# Substitutions in an antibody Fv against a Lysinibacillus MntA antitoxin

The target was the type VII toxin-antitoxin system MntA family adenylyltransferase antitoxin from Lysinibacillus.

Target sequence: MQRNWQKVVVEKLATAVKPAFVIVFGYYARGSAREDSDLDIAYFADKPLSSYERFLLAGEIAQACNVDIDLVDMKTVDTVFAAQIFSSGMVIDR

Starting Fv, numbered sequentially along each chain: VH: EVQLQQSGAELVKPGASVKLSCKASGYIYKHSYMHWVKQRPGRGLEWIGRIAPERDHRKYNLKFKSKATLTVDKPSSTAYMQLSSLTSEDSAVYYCARVELTPNAEYIYWGQGTTLTVSS VL: QAVVTQESALTTSPGETVTLTCRSSTGAVTTSNDVNWVQEKPRHLFTGLIGGTSNRNPGVPARFSGSLIGNKAALTITGAQTEDEAIYFCALDYNYAWVFGGGTKLTVL

Co-folded model of the target and the binder:
Amino acid sequence: MQRNWQKVVVEKLATAVKPAFVIVFGYYARGSAREDSDLDIAYFADKPLSSYERFLLAGEIAQACNVDIDLVDMKTVDTVFAAQIFSSGMVIDR
Amino acid sequence: EVQLQQSGAELVKPGASVKLSCKASGYIYKHSYMHWVKQRPGRGLEWIGRIAPERDHRKYNLKFKSKATLTVDKPSSTAYMQLSSLTSEDSAVYYCARVELTPNAEYIYWGQGTTLTVSS
Amino acid sequence: QAVVTQESALTTSPGETVTLTCRSSTGAVTTSNDVNWVQEKPRHLFTGLIGGTSNRNPGVPARFSGSLIGNKAALTITGAQTEDEAIYFCALDYNYAWVFGGGTKLTVL
Repeated sequence: MQRNWQKVVVEKLATAVKPAFVIVFGYYARGSAREDSDLDIAYFADKPLSSYERFLLAGEIAQACNVDIDLVDMKTVDTVFAAQIFSSGMVIDR
Repeated sequence: EVQLQQSGAELVKPGASVKLSCKASGYIYKHSYMHWVKQRPGRGLEWIGRIAPERDHRKYNLKFKSKATLTVDKPSSTAYMQLSSLTSEDSAVYYCARVELTPNAEYIYWGQGTTLTVSS
Repeated sequence: QAVVTQESALTTSPGETVTLTCRSSTGAVTTSNDVNWVQEKPRHLFTGLIGGTSNRNPGVPARFSGSLIGNKAALTITGAQTEDEAIYFCALDYNYAWVFGGGTKLTVL
């Protein structure tokens, strides 16, 4: 995995959607990630992305960070999942 | 267009594992997800998980996370689902469903289903 | 997790227009949910009709259309035919996960 992956994620999302915030959640946020763990990233932004655009963006970030990613648009999660992301996630700089 | 061909019916004993396949043929669009779905009589449809073959990226319904393992073989355009520690609750028809993501449209194609019977 | 609700059964006649709906327990259905519709005919014959809320699959008859109406997703069949008698499921996408409705049995008499 890319050593400066947080900076890469923030820069890629800033260019694509200018998010209000970006949250790392899941195993990486808990410090229990393994070599084969996905990097779980949630973002909140006013600019909508289609599923096609989000698929391509996720691929771009995955390649740049050399890790599988799950890219989550906070506007599309249900209340339970949102609460899990907020309660256990780690906000990375925005 | 893509066509999806699923593997044949399976009769297996409790405690065993089974690997179901879904082969894509015809015109296969690059950007896609392969979903897996369970259908039991009178219980509707349950989403099991999906895989993005391009990135080998998987997500699972939490209910199935310890039951199902999704893989792909990109050269053969074949997706697989392995079901482990089988019980009678796993007896169902299992479908693959492929979403093709283009800039202007999403297209969704379904396989013909594979019947799994878990019987002592 | 969201609960997705559909009419359990609807009856129509050949030539009539019928609309099936798909509601989410978490709020209004939007284009972000990438609603898709699938038709199930006897012997487990599944046919994808609509993806991305309104995108008709190739080869699907033009009488099928997908849309958002109010806070719900809708599948409209304009000029129903006897072969449209089937069970129709919607699925909503919540960040890579599908949640299915219970299905609507459409009878065409």

All structures and binding changes described here were predicted by computation, and none was observed experimentally.

## VH p.Pro103Ala

VH p.Pro103Ala: a worse predicted binder than the starting design, which remained the incumbent. In CDR-H3, proline and alanine both rested against target Tyr52. Since the contact survived, the cost may have come from losing the proline ring's restraint on the loop.

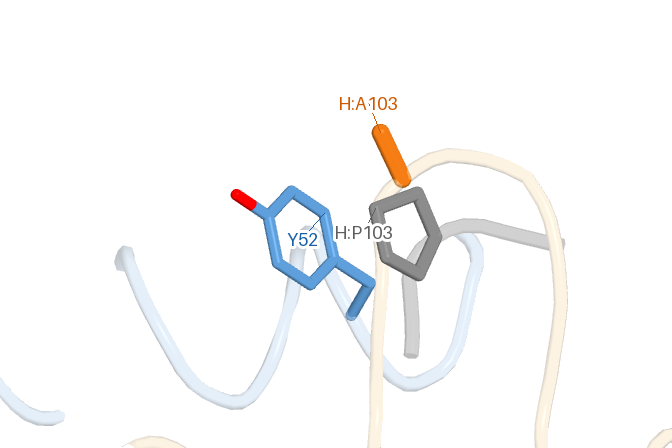
VH p.Pro103Ala beside target Tyr52, with the old side chain gray, the new one orange and the target residue blue. These views use one predicted model apiece and draw its polar contacts as dashes; the text counts only contacts that most of the models share.

## VH p.Ser32Asp

Introduced into CDR-H1, VH p.Ser32Asp severely compromised the predicted affinity. Both side chains only grazed target Phe55, and VH Leu101 gained packing against target Tyr52. These contacts did not explain the loss, though a charge may have been poorly tolerated within this loop.

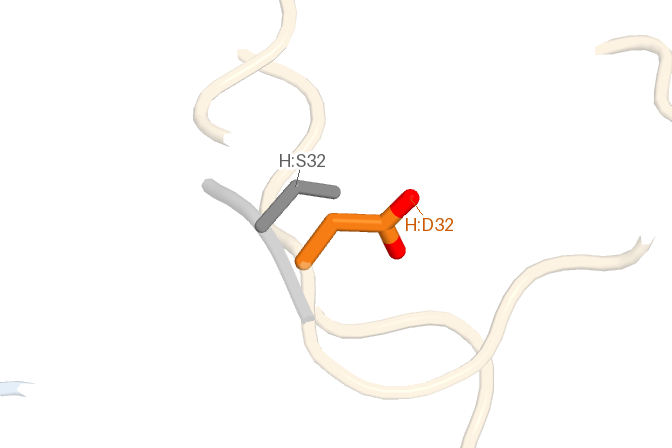
VH p.Ser32Asp, with no target residue near enough to be drawn.

## VH p.Pro103Asn

For VH p.Pro103Asn, the prediction was reduced binding. Asparagine met target Tyr52 just as proline had, so occupying that spot was not sufficient. As with alanine, the loop had plausibly lost the rigidity that proline supplied.

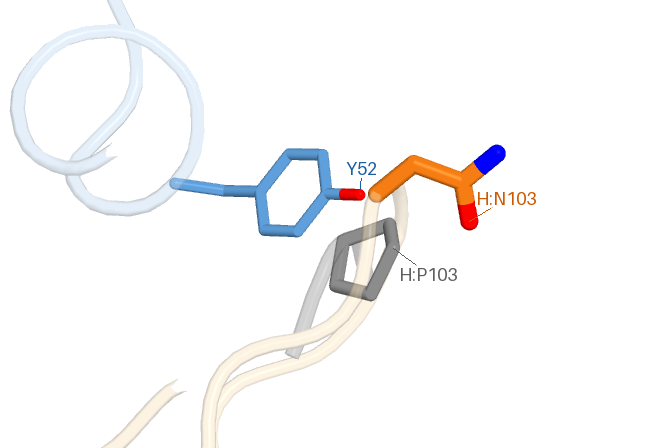
VH p.Pro103Asn beside target Tyr52.

## VH p.Arg55Asn + VH p.Lys59Tyr

Judged against the incumbent, VH p.Arg55Asn + VH p.Lys59Tyr conferred greatly diminished predicted binding. In CDR-H2, VH Arg55 had lain against target Ala58 and Gly59, while VH Lys59 had formed a salt bridge with target Asp70. The variant could not be placed reliably on the target. Removing two positive charges near acidic target residues was a plausible cause, but neither substitution was tested alone.

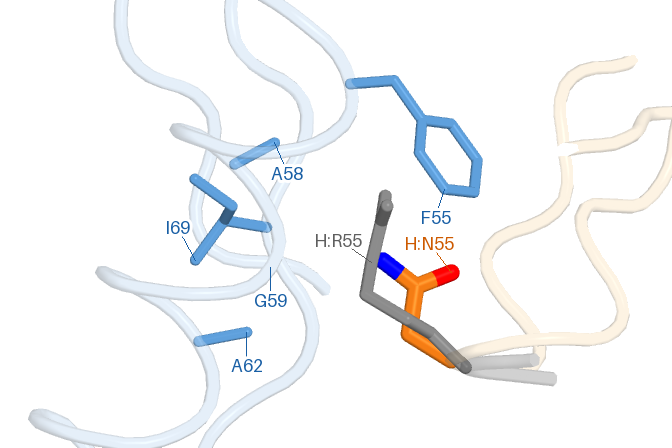
VH p.Arg55Asn, overlaid on the incumbent's pose, with target Phe55, Ala58, Gly59, Ala62 and Ile69.

## VH p.Glu54Lys

VH p.Glu54Lys: a worse binder, by prediction. The CDR-H2 glutamate had leaned on target Phe55, whereas lysine formed a salt bridge with target Asp38 in a different binding pose. The new ion pair apparently did not compensate for leaving the original arrangement.

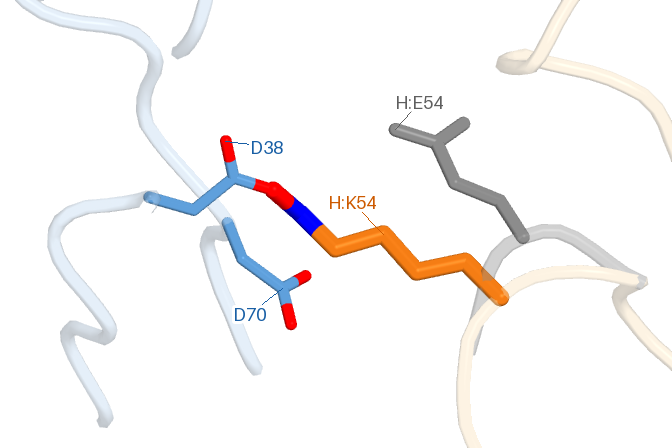
VH p.Glu54Lys near target Asp38 and Asp70, with the earlier binder overlaid on the new pose.

## VH p.Arg58Lys + VL p.Tyr96Phe

Introduced together, VH p.Arg58Lys + VL p.Tyr96Phe improved the computed affinity, and both were carried forward. At VH position 58 in CDR-H2, either residue merely brushed target Asp38. In CDR-L3, phenylalanine gave up tyrosine's hydrogen bond to the target Leu71 backbone, kept its packing against target Asp70 and Leu71, and added target Val72. Broader nonpolar contact may have helped, but the gain could not be assigned to either substitution.

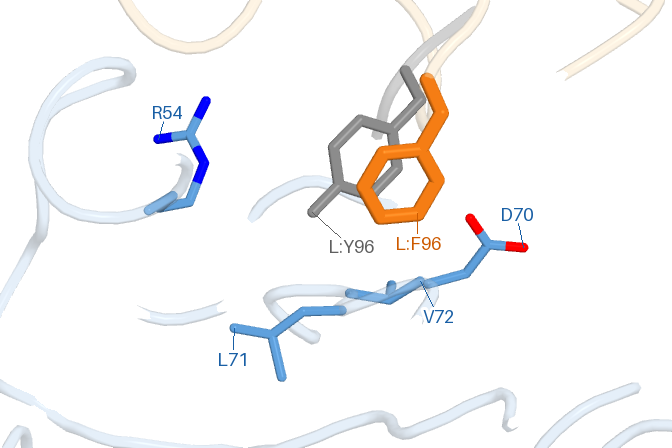
VL p.Tyr96Phe among target Arg54, Asp70, Leu71 and Val72.

## VH p.Tyr29Phe

The predicted call on VH p.Tyr29Phe was reduced binding. This CDR-H1 tyrosine had only skimmed target Tyr52, and phenylalanine made no consistent target contact. Nearby VH His31 lost its packing against target Phe55, suggesting that the hydroxyl had helped position the loop.

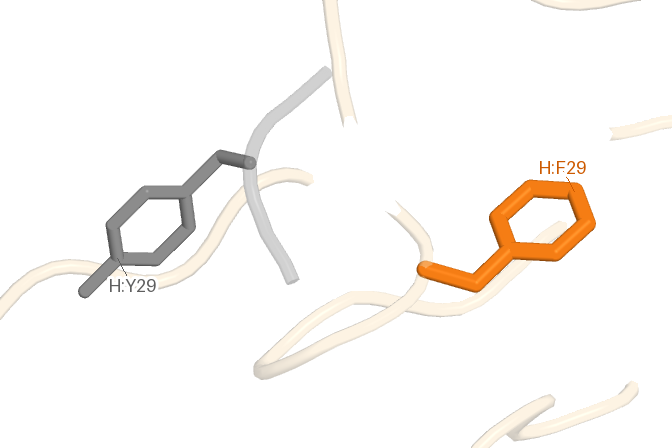
VH p.Tyr29Phe, with the earlier binder overlaid on the new pose and no target residue within drawing range.

## VH p.Tyr33Gly

Relative to the incumbent, VH p.Tyr33Gly conferred far weaker modelled binding. The CDR-H1 tyrosine had packed against target Phe55, and no dependable pose emerged with glycine. Removing the entire side chain while freeing the backbone may have disrupted both the contact surface and the loop's shape.

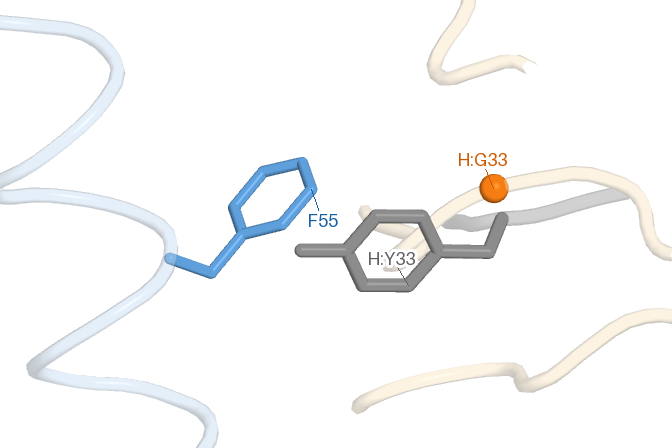
VH p.Tyr33Gly, overlaid on the incumbent's pose, beside target Phe55.

## VH p.Tyr33Phe

VH p.Tyr33Phe: a better predicted binder, and the new incumbent. The ring stayed against target Phe55 without its hydroxyl. Elsewhere, VH Leu101 gained contact with target Ser51, and VL Asn95 gained hydrogen bonds to target Asp70 and the target Leu71 backbone. The benefit may therefore have come from how the whole Fv settled onto the target.

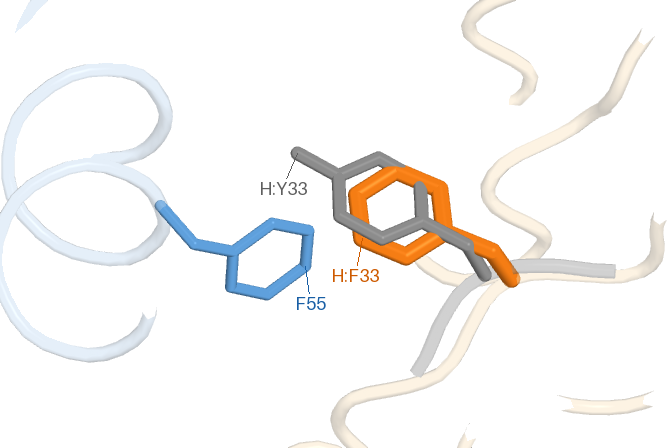
VH p.Tyr33Phe beside target Phe55.

## VH p.Ser32Phe + VL p.Phe96Ile

Placed in the binder, VH p.Ser32Phe + VL p.Phe96Ile left the expected affinity severely compromised. In the incumbent, VH Ser32 scarcely reached target Phe55, while VL Phe96 now sat against target Ser51 and Phe55. The variant's binding position was unresolved. Crowding in CDR-H1, loss of the CDR-L3 ring, or both could have been responsible.

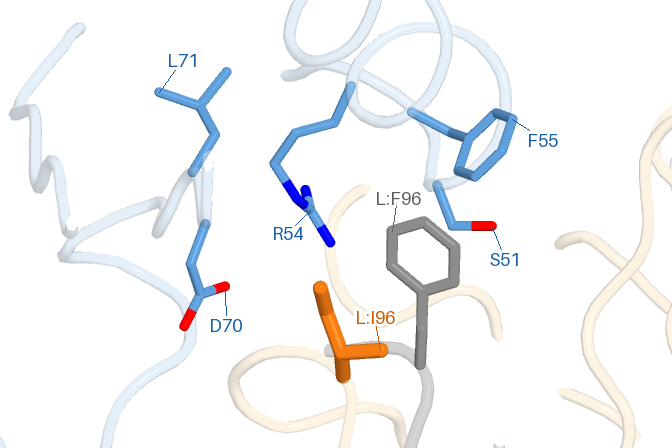
VL p.Phe96Ile with target Ser51, Arg54, Phe55, Asp70 and Leu71.

## VH p.Phe33Glu + VH p.Glu54Asn

For VH p.Phe33Glu + VH p.Glu54Asn, the computed call was sharply reduced binding. VH Phe33 had pressed against target Phe55, with VH Glu54 at the fringe of the same ring, and the variant yielded no trustworthy pose. A carboxylate facing that nonpolar ring would be costly to strip of water, although the paired change left the cause uncertain.

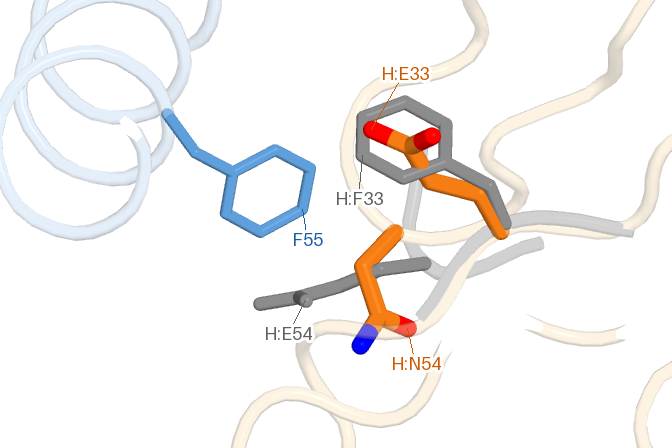
VH p.Phe33Glu + VH p.Glu54Asn, overlaid on the incumbent's pose, beside target Phe55.

## VL p.Phe96Trp

Compared with the incumbent, VL p.Phe96Trp conferred diminished predicted binding. The CDR-L3 phenylalanine had contacted target Ser51 and Phe55, but tryptophan retained only Ser51. The larger ring system probably fitted this space less well.

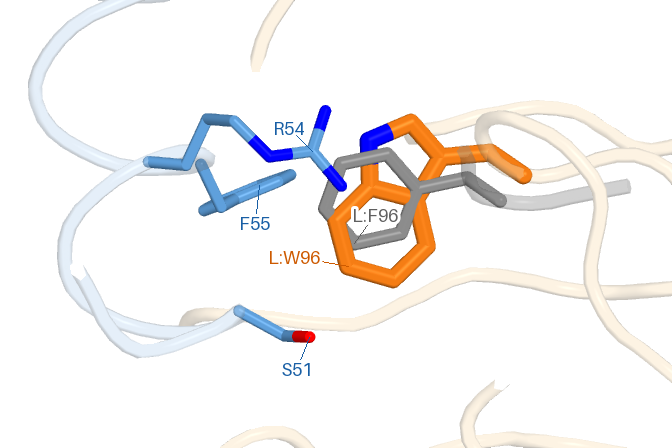
VL p.Phe96Trp with target Ser51, Arg54 and Phe55.

## VH p.Pro103Thr

VH p.Pro103Thr: a far worse predicted binder. Threonine still lay against target Tyr52, so the contacts did not account for the drop. Like alanine and asparagine, it lacked the ring that may have held CDR-H3 in shape, and its branching close to the backbone could have added strain.

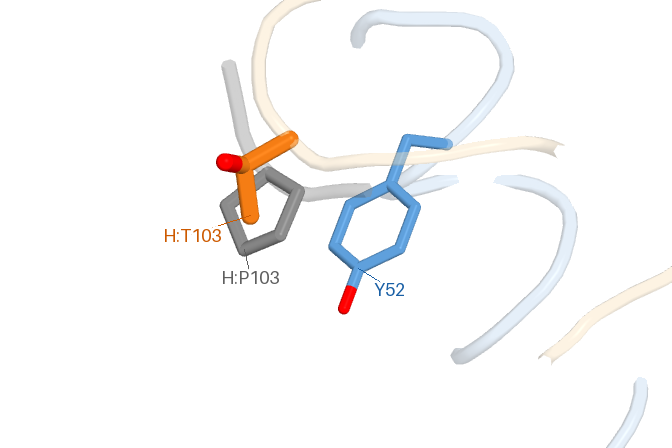
VH p.Pro103Thr beside target Tyr52.

## VL p.Ser32Tyr

Introduced into CDR-L1, VL p.Ser32Tyr improved the modelled affinity, and the variant became the incumbent. Serine had reached only target Thr76, whereas tyrosine spread across target Pro48, Asp73, Lys75 and Thr76. Its broad ring probably covered surface that the short side chain had left unused.

Contacts also shifted elsewhere. VH Arg55 gained a hydrogen bond to the target Ile69 backbone, VH His57 settled against target Asp70, and the backbone of framework residue VL Ala2 hydrogen-bonded to target Asp78. Packing was lost between VH Arg55 and target Gly59, and between VH Leu101 and target Ser51.

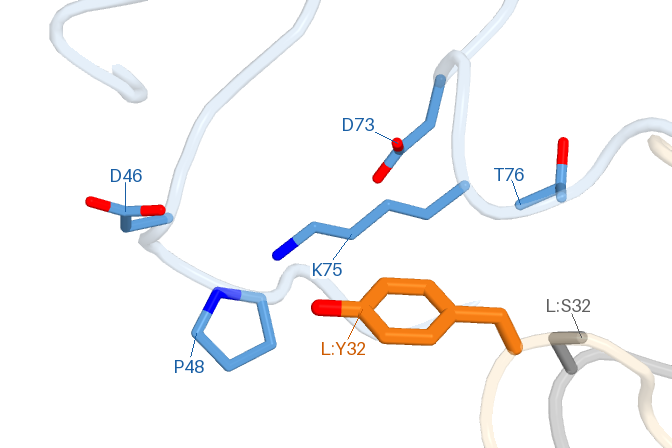
VL p.Ser32Tyr among target Asp46, Pro48, Asp73, Lys75 and Thr76.

## VH p.Glu54Asp

When VH p.Glu54Asp was examined, the prediction was reduced binding. Glutamate had made only glancing contact with target Phe55, and the shorter aspartate kept no stable contact. Neighbouring VH Arg55 also lost its hydrogen bond to the target Ile69 backbone. With the charge unchanged, side-chain length seemed to matter to the arrangement of CDR-H2.

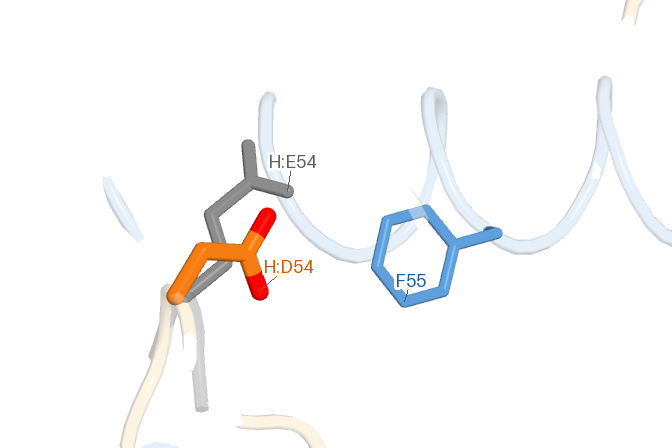
VH p.Glu54Asp near target Phe55.

## VH p.His57Ser

Judged against the incumbent, VH p.His57Ser conferred essentially no change in predicted binding and was not carried forward. The CDR-H2 histidine had hydrogen-bonded to target Asp38 and the target Ile69 backbone while resting on target Asp70. Serine hydrogen-bonded to target Asp68 instead.

VH Arg55 moved its hydrogen bond from the backbone of target Ile69 to that of target Phe55, and both it and VH Ala52 gained packing against that phenylalanine. The new contacts apparently offset the lost ones.

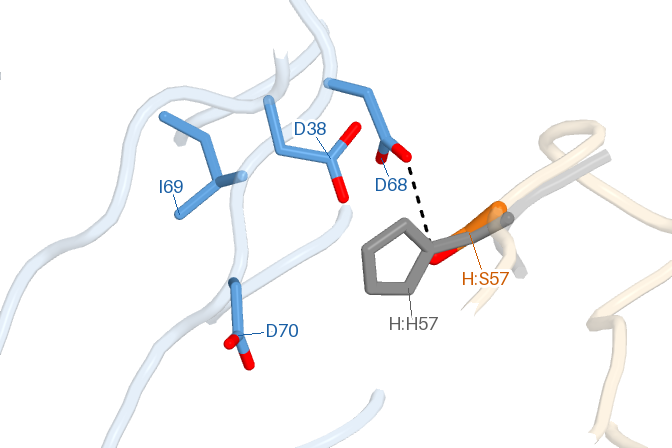
VH p.His57Ser with target Asp38, Asp68, Ile69 and Asp70.

## VH p.Ser32Leu + VH p.Thr102Tyr

VH p.Ser32Leu + VH p.Thr102Tyr: a worse binder, as computed. In CDR-H1, leucine lost even serine's marginal contact with target Phe55. In CDR-H3, tyrosine only grazed target Tyr52, as threonine had. The extra bulk added no packing against the target and may have disturbed either loop, though the two effects could not be separated.

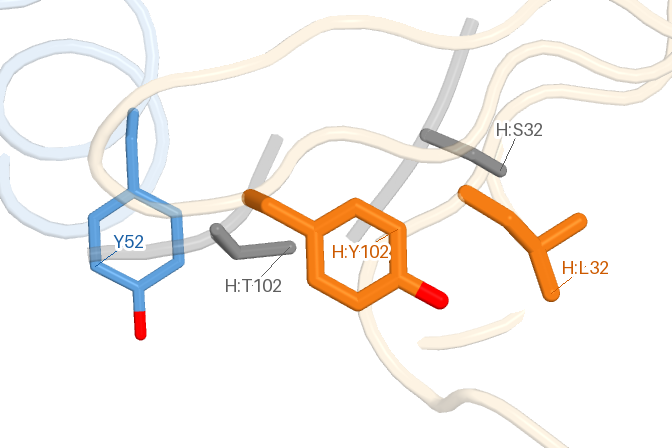
VH p.Ser32Leu + VH p.Thr102Tyr, drawn with target Tyr52.

## VH p.Phe33Asn

Introduced into the binder, VH p.Phe33Asn roughly conserved the predicted affinity, and the incumbent was kept. Asparagine hardly reached target Phe55, against which phenylalanine had packed, but VH Ala52 gained contact with that target ring and may have compensated. An aromatic residue thus appeared dispensable at this CDR-H1 position, at least in this background.

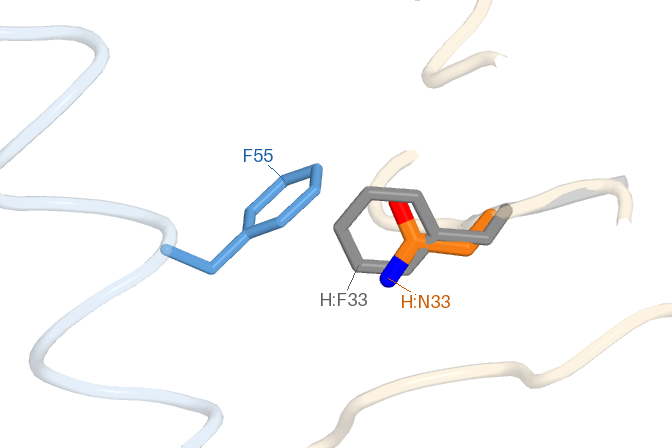
VH p.Phe33Asn beside target Phe55.

## VH p.Tyr33Phe + VH p.Arg58Lys + VL p.Ser32Tyr + VL p.Tyr96Phe

The best design overall carried these four substitutions. It was predicted to bind far better than the starting Fv, and its interface was modelled with confidence.

Final Fv: VH: EVQLQQSGAELVKPGASVKLSCKASGYIYKHSFMHWVKQRPGRGLEWIGRIAPERDHKKYNLKFKSKATLTVDKPSSTAYMQLSSLTSEDSAVYYCARVELTPNAEYIYWGQGTTLTVSS VL: QAVVTQESALTTSPGETVTLTCRSSTGAVTTYNDVNWVQEKPRHLFTGLIGGTSNRNPGVPARFSGSLIGNKAALTITGAQTEDEAIYFCALDYNFAWVFGGGTKLTVL

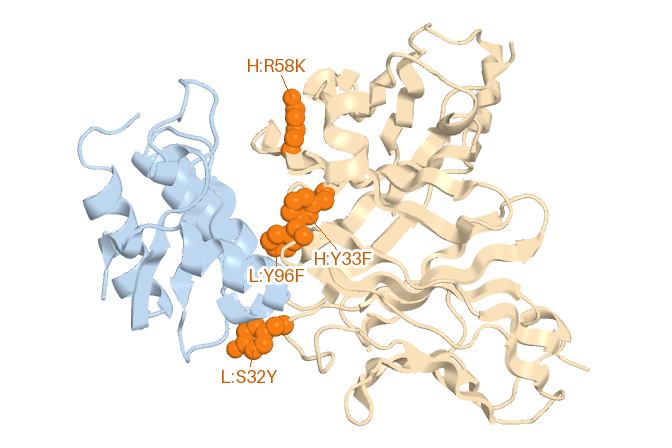
The final complex, with the target pale blue, the binder pale orange and the side chains that differ from the start as orange spheres.

## What the predictions favored

The predictions favored ring-shaped and nonpolar side chains over the target helix bearing Tyr52, Phe55 and Leu56, which was covered by VH His31, Phe33, Leu101 and Pro103. Proline outperformed every replacement at VH position 103. At VH position 33, phenylalanine beat tyrosine and asparagine later matched phenylalanine, whereas glycine fared very badly. Target Ser51 received a hydrogen bond from VL Asp34 and packing from VL Phe96, which was preferred to tryptophan.

Around target Asp38, Ile69 and Asp70, the favored partners were basic or polar: VH Lys59 for the salt bridge, and VH Arg55, VH His57 and VL Asn95 for hydrogen bonds, with serine also tolerated at VH position 57. Aromatic residues extended the interface, with VL Tyr32 over target Pro48, Asp73, Lys75 and Thr76, and VL Tyr94 against target Val77 and Asp78.

The predictions argued against replacing VH Arg55 and Lys59 together, shortening VH Glu54 or reversing its charge, and removing the VH Tyr29 hydroxyl. Every variant with charge or bulk in place of VH Ser32 also lost ground, although only aspartate was tested alone. Having little contact with the target did not make a position safe to change.